The target is a bacterial DUF5679 domain-containing protein.

Target sequence: MSAKVFNRQAELLWESVPPAVRPTLLCNVWCGQCRTEVEIVDYSGKEKAGDLILQGRCAVCDGRVARLIETADRRNPMI

Starting nanobody, numbered sequentially along its chain: QVQLVESGGGLVQPGGSLRLSCAASGFNSDDYVTYWVRQAPGKGPEWLSHMISSGGRAKYTDSVKGRFTISRDNAKNTLYLQMNSLKPDDTAVYYCVALGKRRPLKEYWGQGTQVTVSS

Structure prediction before any mutation:
Amino acid sequence: MSAKVFNRQAELLWESVPPAVRPTLLCNVWCGQCRTEVEIVDYSGKEKAGDLILQGRCAVCDGRVARLIETADRRNPMI
Amino acid sequence: QVQLVESGGGLVQPGGSLRLSCAASGFNSDDYVTYWVRQAPGKGPEWLSHMISSGGRAKYTDSVKGRFTISRDNAKNTLYLQMNSLKPDDTAVYYCVALGKRRPLKEYWGQGTQVTVSS
Repeated sequence: MSAKVFNRQAELLWESVPPAVRPTLLCNVWCGQCRTEVEIVDYSGKEKAGDLILQGRCAVCDGRVARLIETADRRNPMI
Repeated sequence: QVQLVESGGGLVQPGGSLRLSCAASGFNSDDYVTYWVRQAPGKGPEWLSHMISSGGRAKYTDSVKGRFTISRDNAKNTLYLQMNSLKPDDTAVYYCVALGKRRPLKEYWGQGTQVTVSS
């Protein structure tokens, strides 16, 4: 089970991401060791300049990975 | 301009099969990941499946594992969803979604195709 550690600001940003988009975001993370997009596990979230940064581990090689999510942009994926 | 056009929906009996297609144009496939979402009446959108960008591997939500298969024809820039052993609970509008890999994060939605599973 992946543990989540988010500061307050990052948690609000993550909650603004539509649930139907989140699984693909979590599997679209570049891993430099595997040289491909991988699933991020055991991740935490931090806010930076209105955006969300996820930091965690590659599900394949356990290397450190991160993903910037531009939450400052408006998104309305479901209607 | 990114365009996604779903097709292949329809009315089918329980236990039947359908193959959905999503024709994509206006983007380089290296810059986007495409996947399937459905929205059943009175419910929120549900992520179904995506392909992992290299190797053709796929992930599925638990309720469709073993029954649905996502695939892609790169030459046609078309994403498929083969749906077998359909159940009434699979009744929904099925959407193809393209999610950008780079900043800014953008997602594009097709118009949706209706799947109805009924006796």

Every structure here, and every verdict on binding, comes from computation rather than experiment.

## Step 1

Y35L+S53A+L99P is predicted to leave affinity about as it is. The swaps trim a side chain in the binder's CDR1, remove a hydroxyl in CDR2 and stiffen the CDR3 backbone. Neither version docks convincingly, so the tie says little about these positions. The starting design remains the reference, our best design so far.

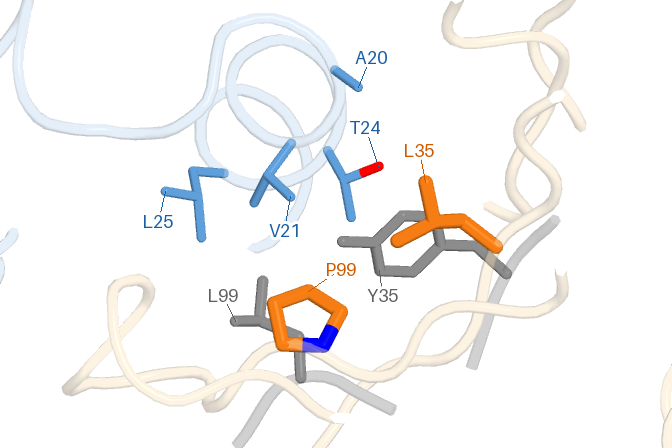
L99P and Y35L near target A20, V21, T24 and L25, with old side chains gray, new ones orange and target residues blue. The close-ups each come from a single predicted structure, whose polar contacts are dashed; a bond that most other predictions lack is treated as absent in the text.

## Step 2

In simulations, the H50Y+S53N+K101T variant is predicted to bind less favorably than the reference. Two CDR2 side chains grow, and CDR3 loses a positive charge. With no reliable binding mode before or after, contacts cannot explain the decline. The swaps are dropped.

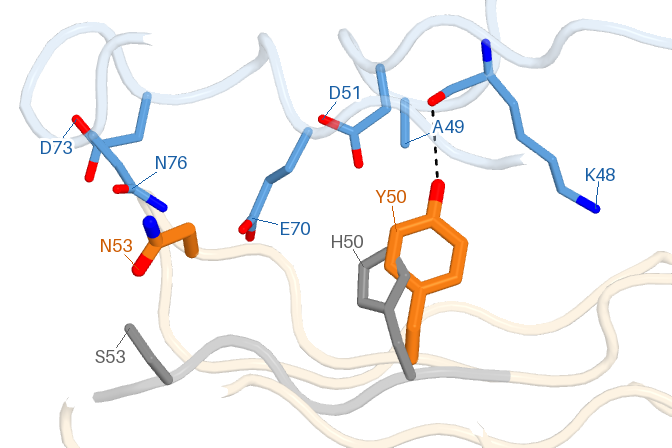
H50Y and S53N near target K48, D51, E70 and D73, with the old binder laid onto the new pose.

## Step 3

The Y35R+R103A+P104E variant is a weaker predicted binder than the reference. An aromatic ring in CDR1 gives way to a positive charge, while CDR3 loses a base and gains an acid. The placement stays uncertain, and we keep none of these changes.

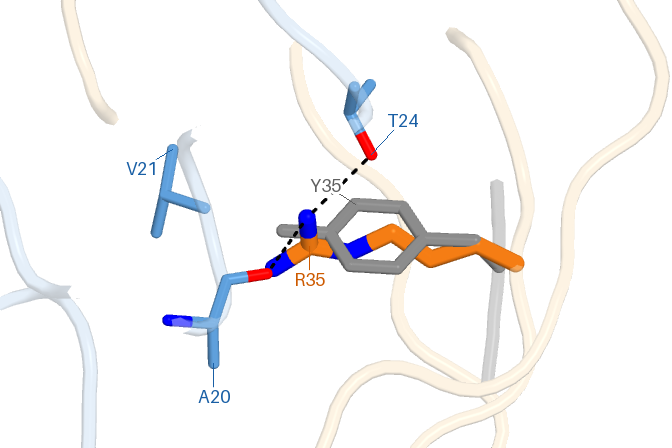
Y35R near target A20, V21 and T24.

## Step 4

Predicted binding after K59V+R103Y is worse than that of the reference. Both swaps replace long, basic side chains with uncharged ones, in CDR2 and CDR3 respectively. There is still no dependable interface to interpret, and the reference stands.

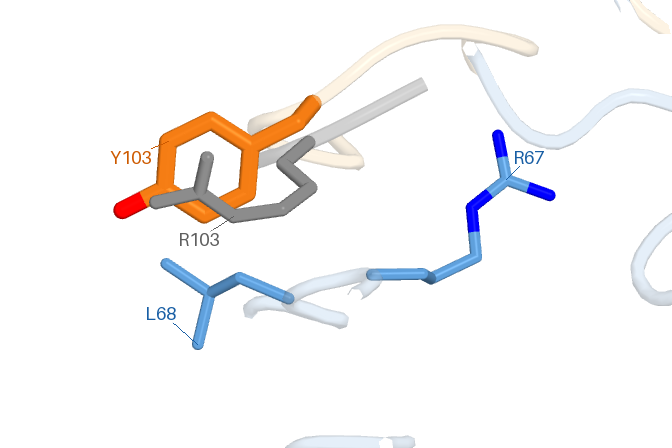
R103Y near target R67 and L68, with the old binder laid onto the new pose.

## Step 5

Put simply, P104I+E107Q is expected to make the binder stick less tightly. In CDR3, a branched hydrophobic residue replaces proline and an amide replaces an acid. The binder again finds no settled position, so the cause is unclear. Both swaps are discarded.

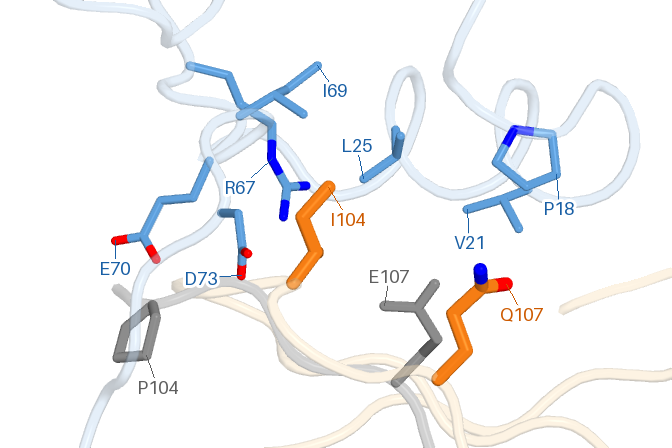
E107Q and P104I near target P18, V21, L25, I69 and E70.

## Step 6

S53V+R103H+E107V weakens predicted affinity. Valines replace a CDR2 serine and a CDR3 glutamate, and histidine replaces a CDR3 arginine. This less polar surface yields no credible docking either, and we stay with the starting design.

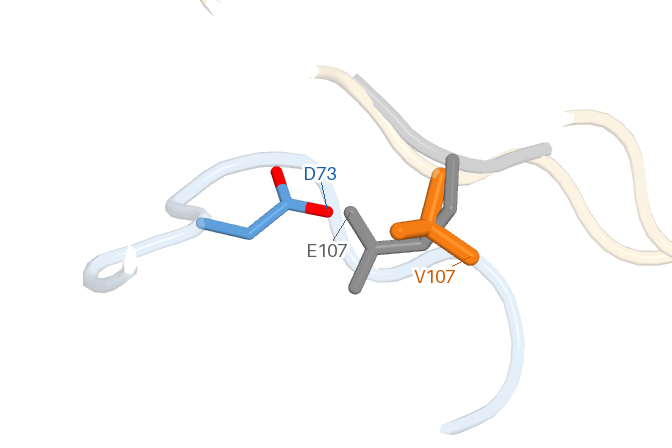
E107V near target D73, with the old binder laid onto the new pose.

## Step 7

In the modelled complex, the L99P+P104N variant is expected to bind less favorably than the reference. The pair effectively moves a proline earlier in CDR3, changing where the backbone is constrained. No trustworthy contacts emerge to account for the result, and the pair is dropped.

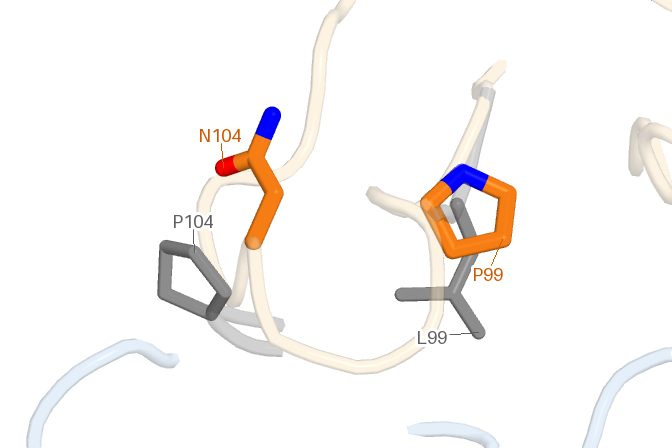
L99P and P104N, with the old binder laid onto the new pose and no target residue close enough to be drawn.

## Step 8

The V33S+P104G variant is predicted to be a far stronger binder than the reference. A defined interface now appears. In CDR1, the binder's S33 hydrogen-bonds to target N28, using a hydroxyl that valine lacks. In CDR3, G104 only brushes target L25 and the stretch from R67 to E70.

Glycine allows backbone shapes that proline forbids, so it may help the loop settle. The swaps arrive together, however, and neither can take sole credit. Both are carried forward in the new reference.

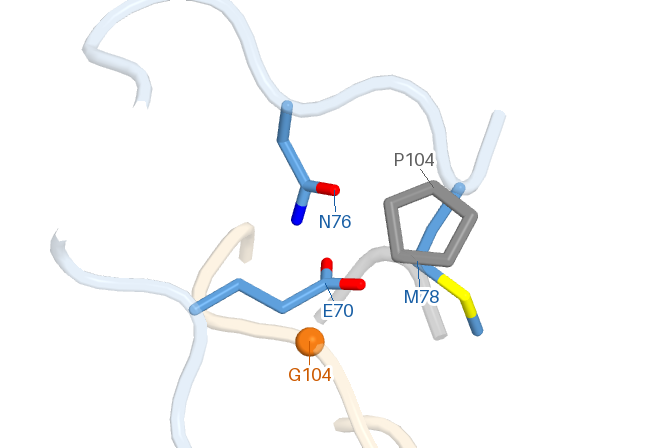
P104G near target E70, N76 and M78, with the old binder laid onto the new pose.

## Step 9

Computed binding after I52L+Y108V is worse than that of the reference. The binder's I52, in CDR2, rests against target C27 and V38, whereas leucine reaches only C27. Shrinking Y108 in CDR3 also gives up its contact with target I79.

Binder V37 newly meets target A20, and the G104 backbone gains a hydrogen bond to target E70, but the lost hydrophobic contacts seem to matter more. The reference is unchanged.

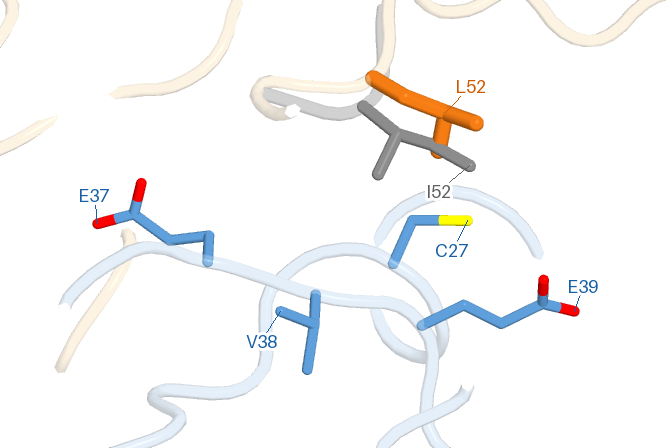
I52L near target C27, E37, V38 and E39.

## Step 10

Put simply, D30N+Y35D is predicted to make the binder stick far less tightly. The defined binding mode disappears. Of these CDR1 residues, D30 has no lasting contact in the reference, while Y35 lies against target T24.

That makes Y35D the likelier cause, though it is not tested alone. Burying a carboxylate where a ring used to sit would be costly. We keep neither swap.

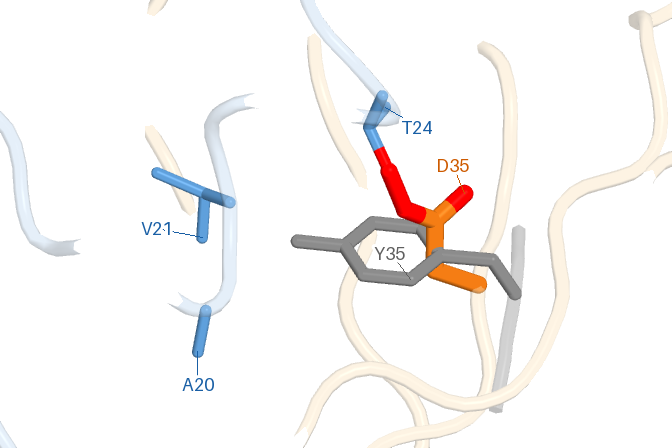
Y35D near target A20, V21 and T24.

## Step 11

L99D+G104I greatly weakens predicted affinity. In the reference, the binder's L99 nestles against V21, T24 and L25 on the target's helix, and G104 lies lightly against the target. The variant no longer docks reliably.

Aspartate is a poor match for that largely nonpolar patch, and isoleucine may also restrict the CDR3 backbone. Either could contribute, and both are dropped.

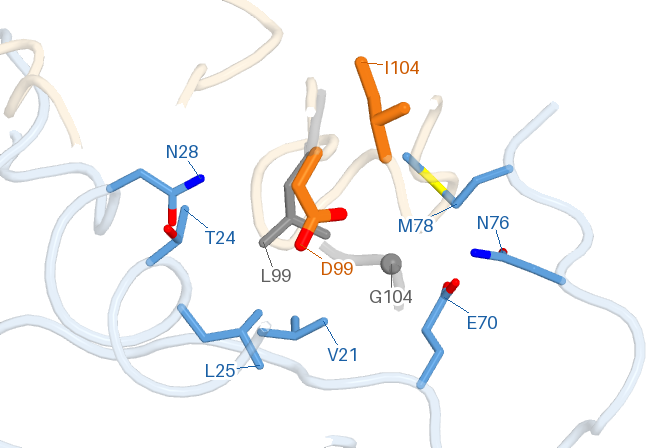
L99D and G104I near target V21, T24, L25 and E70, with the variant laid onto the earlier design's pose.

## Step 12

In simulations, the I52F+S53G+E107I variant is predicted to bind far less favorably than the reference. Before the swaps, binder I52 contacts target C27 and V38, S53 hydrogen-bonds to target E37, and E107 grazes target V21. Afterwards, no placement is dependable.

Glycine removes the serine hydroxyl and may loosen CDR2, but this step alone cannot separate that from the other changes. The reference stands.

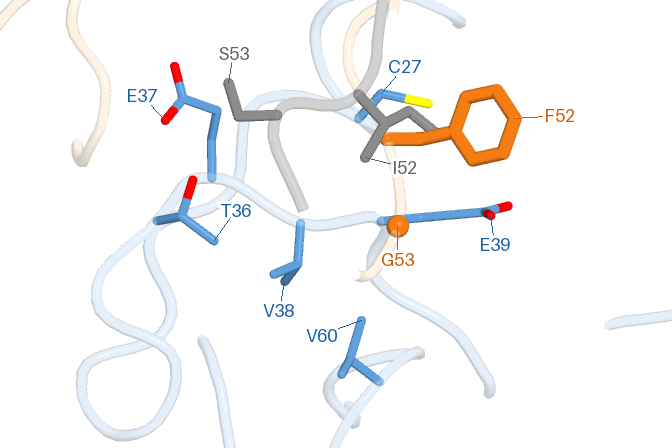
I52F and S53G near target C27, T36, E37, V38 and E39.

## Step 13

The L99H+R102E variant is a far weaker predicted binder than the reference. Histidine puts a polar ring where binder L99 meets target V21, T24 and L25. Glutamate reverses the charge of binder R102, which lies against target W30, an aromatic partner well suited to arginine.

The docking becomes unreliable, and both CDR3 swaps are discarded. As in step 11, a polar residue at 99 accompanies a large decline, though again alongside another swap.

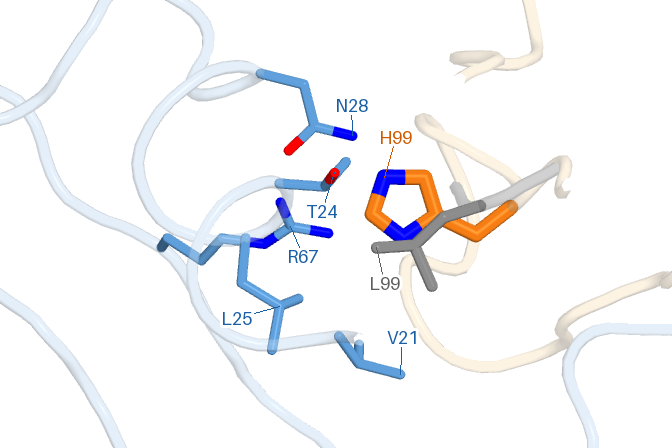
L99H near target V21, T24, L25, N28 and R67, with the variant laid onto the earlier design's pose.

## Step 14

Modelled binding after R102T+K106T+E107Y is far worse than that of the reference. In the reference's CDR3, R102 contacts target W30, K106 contacts target N76 and I79, and E107 just reaches target V21. The variant has no well-defined position.

Threonine may be too short to replace either long side chain, though the bulky tyrosine could also interfere. None of these swaps is kept.

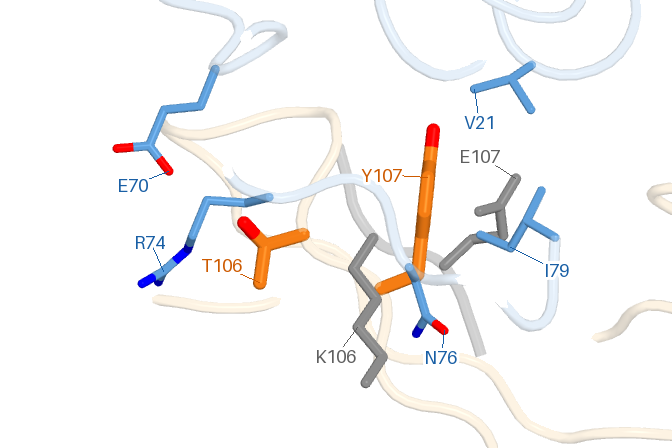
K106T and E107Y near target V21, E70, R74, N76 and I79.

## Step 15

Put simply, T34M+G100S+G104P is expected to loosen the binder's grip. Position 34, in CDR1, makes no sustained contact in either form. In CDR3, the G100 backbone hydrogen-bonds to target N28 and R67, and serine loses these bonds. Proline at 104 skims only target E70.

The binder shifts, losing the contacts of its R102 with target W30 and its L105 with target V17, along with the salt bridge from its R103 to target E70. Replacing both glycines plausibly reshapes the loop. We keep the reference.

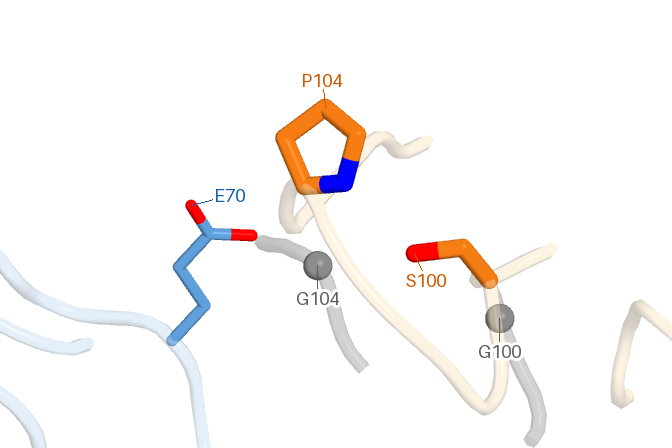
G104P and G100S with target E70, the old binder laid onto the new pose.

## Step 16

S54N+R103K+G104W lowers predicted affinity. Unlike glycine, the binder's W104 makes broad contact, covering target V17, P18, V21, L25, I69 and R74, and its backbone hydrogen-bonds to target E70. Binder V37 also gains target A20, and the K101 backbone bonds to target R67.

However, binder position 54 loses its backbone-to-backbone hydrogen bond with target E37, and K103 touches target E70 without arginine's salt bridge. These polar losses may outweigh the added surface, or tryptophan may strain the loop. The swaps are dropped.

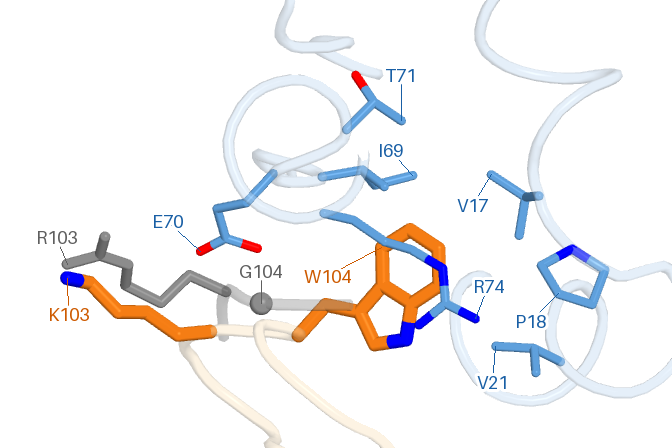
G104W and R103K near target V17, P18, V21, I69, E70 and R74.

## Step 17

In simulations, the Y35F+I52F+E107I variant is predicted to bind far more favorably than the reference. Without the tyrosine hydroxyl, binder F35 contacts target V21 as well as T24. F52 keeps isoleucine's partners, target C27 and V38. I107 sits against target P18 and V21, nonpolar residues that should suit it better than glutamate.

Elsewhere, binder V37 gains target A20, K59 moves from target C27 to E39, and G100 loses its backbone bonds to target N28 and R67.

Compare step 12, which also contains I52F+E107I. The opposite predictions suggest that S53G is harmful, that Y35F is helpful, or both. All three swaps from this step enter the new reference.

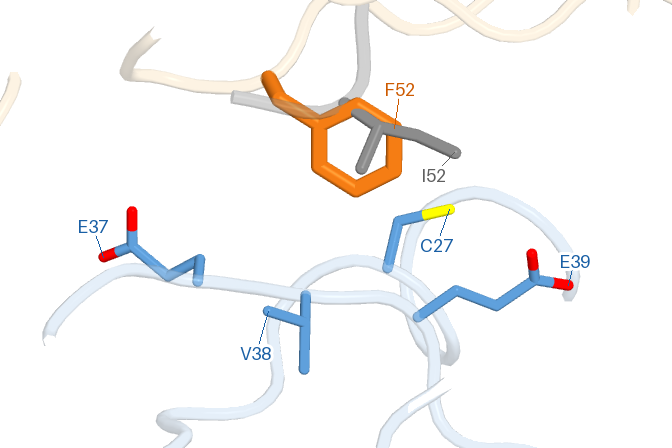
I52F near target C27, E37, V38 and E39.

## Step 18

The S33G+G100F variant is a weaker predicted binder than the reference. Glycine at binder position 33 forfeits the hydrogen bond to target N28. F100 gains a backbone hydrogen bond to target R67, which G100 only brushes. Next door, binder K101 picks up contact with target N28 but loses its salt bridge to target E37.

The lost polar pairings plausibly outweigh the gains, and neither swap is kept.

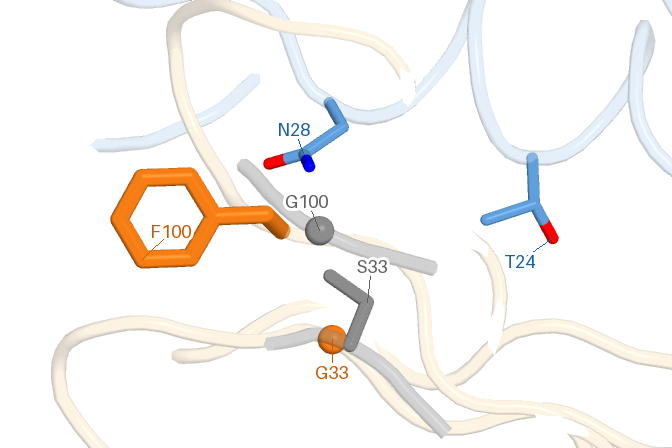
G100F and S33G near target T24 and N28.

## What the target wants

The best design is the step 17 reference, carrying V33S+Y35F+I52F+P104G+E107I. It is predicted to bind far better than the start, with moderate confidence in the modelled interface.

Final sequence: QVQLVESGGGLVQPGGSLRLSCAASGFNSDDYSTFWVRQAPGKGPEWLSHMFSSGGRAKYTDSVKGRFTISRDNAKNTLYLQMNSLKPDDTAVYYCVALGKRRGLKIYWGQGTQVTVSS

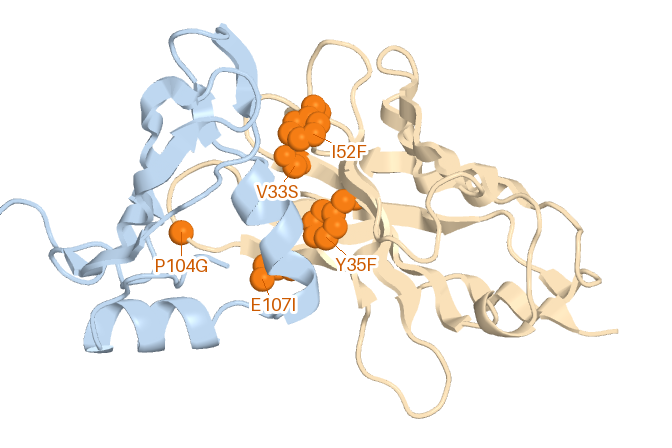
The whole final complex, with the target pale blue, the binder pale orange and the side chains that differ from the start as orange spheres.

The predictions favor hydrophobic cover over the target's P18 to L25 region, supplied by binder F35, L99 and I107 together with framework V37 and W47. Binder W47 and H50 also hydrogen-bond to target T24. Nearby, phenylalanine at binder position 52 spans target C27 and V38.

Around this core, the predictions favor well-placed polar groups. Binder S33, S53 and S54 hydrogen-bond to target N28, E37 and T36 respectively, and binder R57 bonds to the backbone of target E37. Binder K59 and K101 form salt bridges with target E39 and E37. Target E70 contacts binder R103 and pairs with the backbone of L105, which also rests on target V17.

The predictions lean toward keeping glycine at binder positions 100 and 104. They disfavor charge at 35, polar residues at 99, loss of the serines at 33, 53 and 54, and replacement of the basic residues in CDR3. Because every step combines swaps, these remain inferences about individual positions.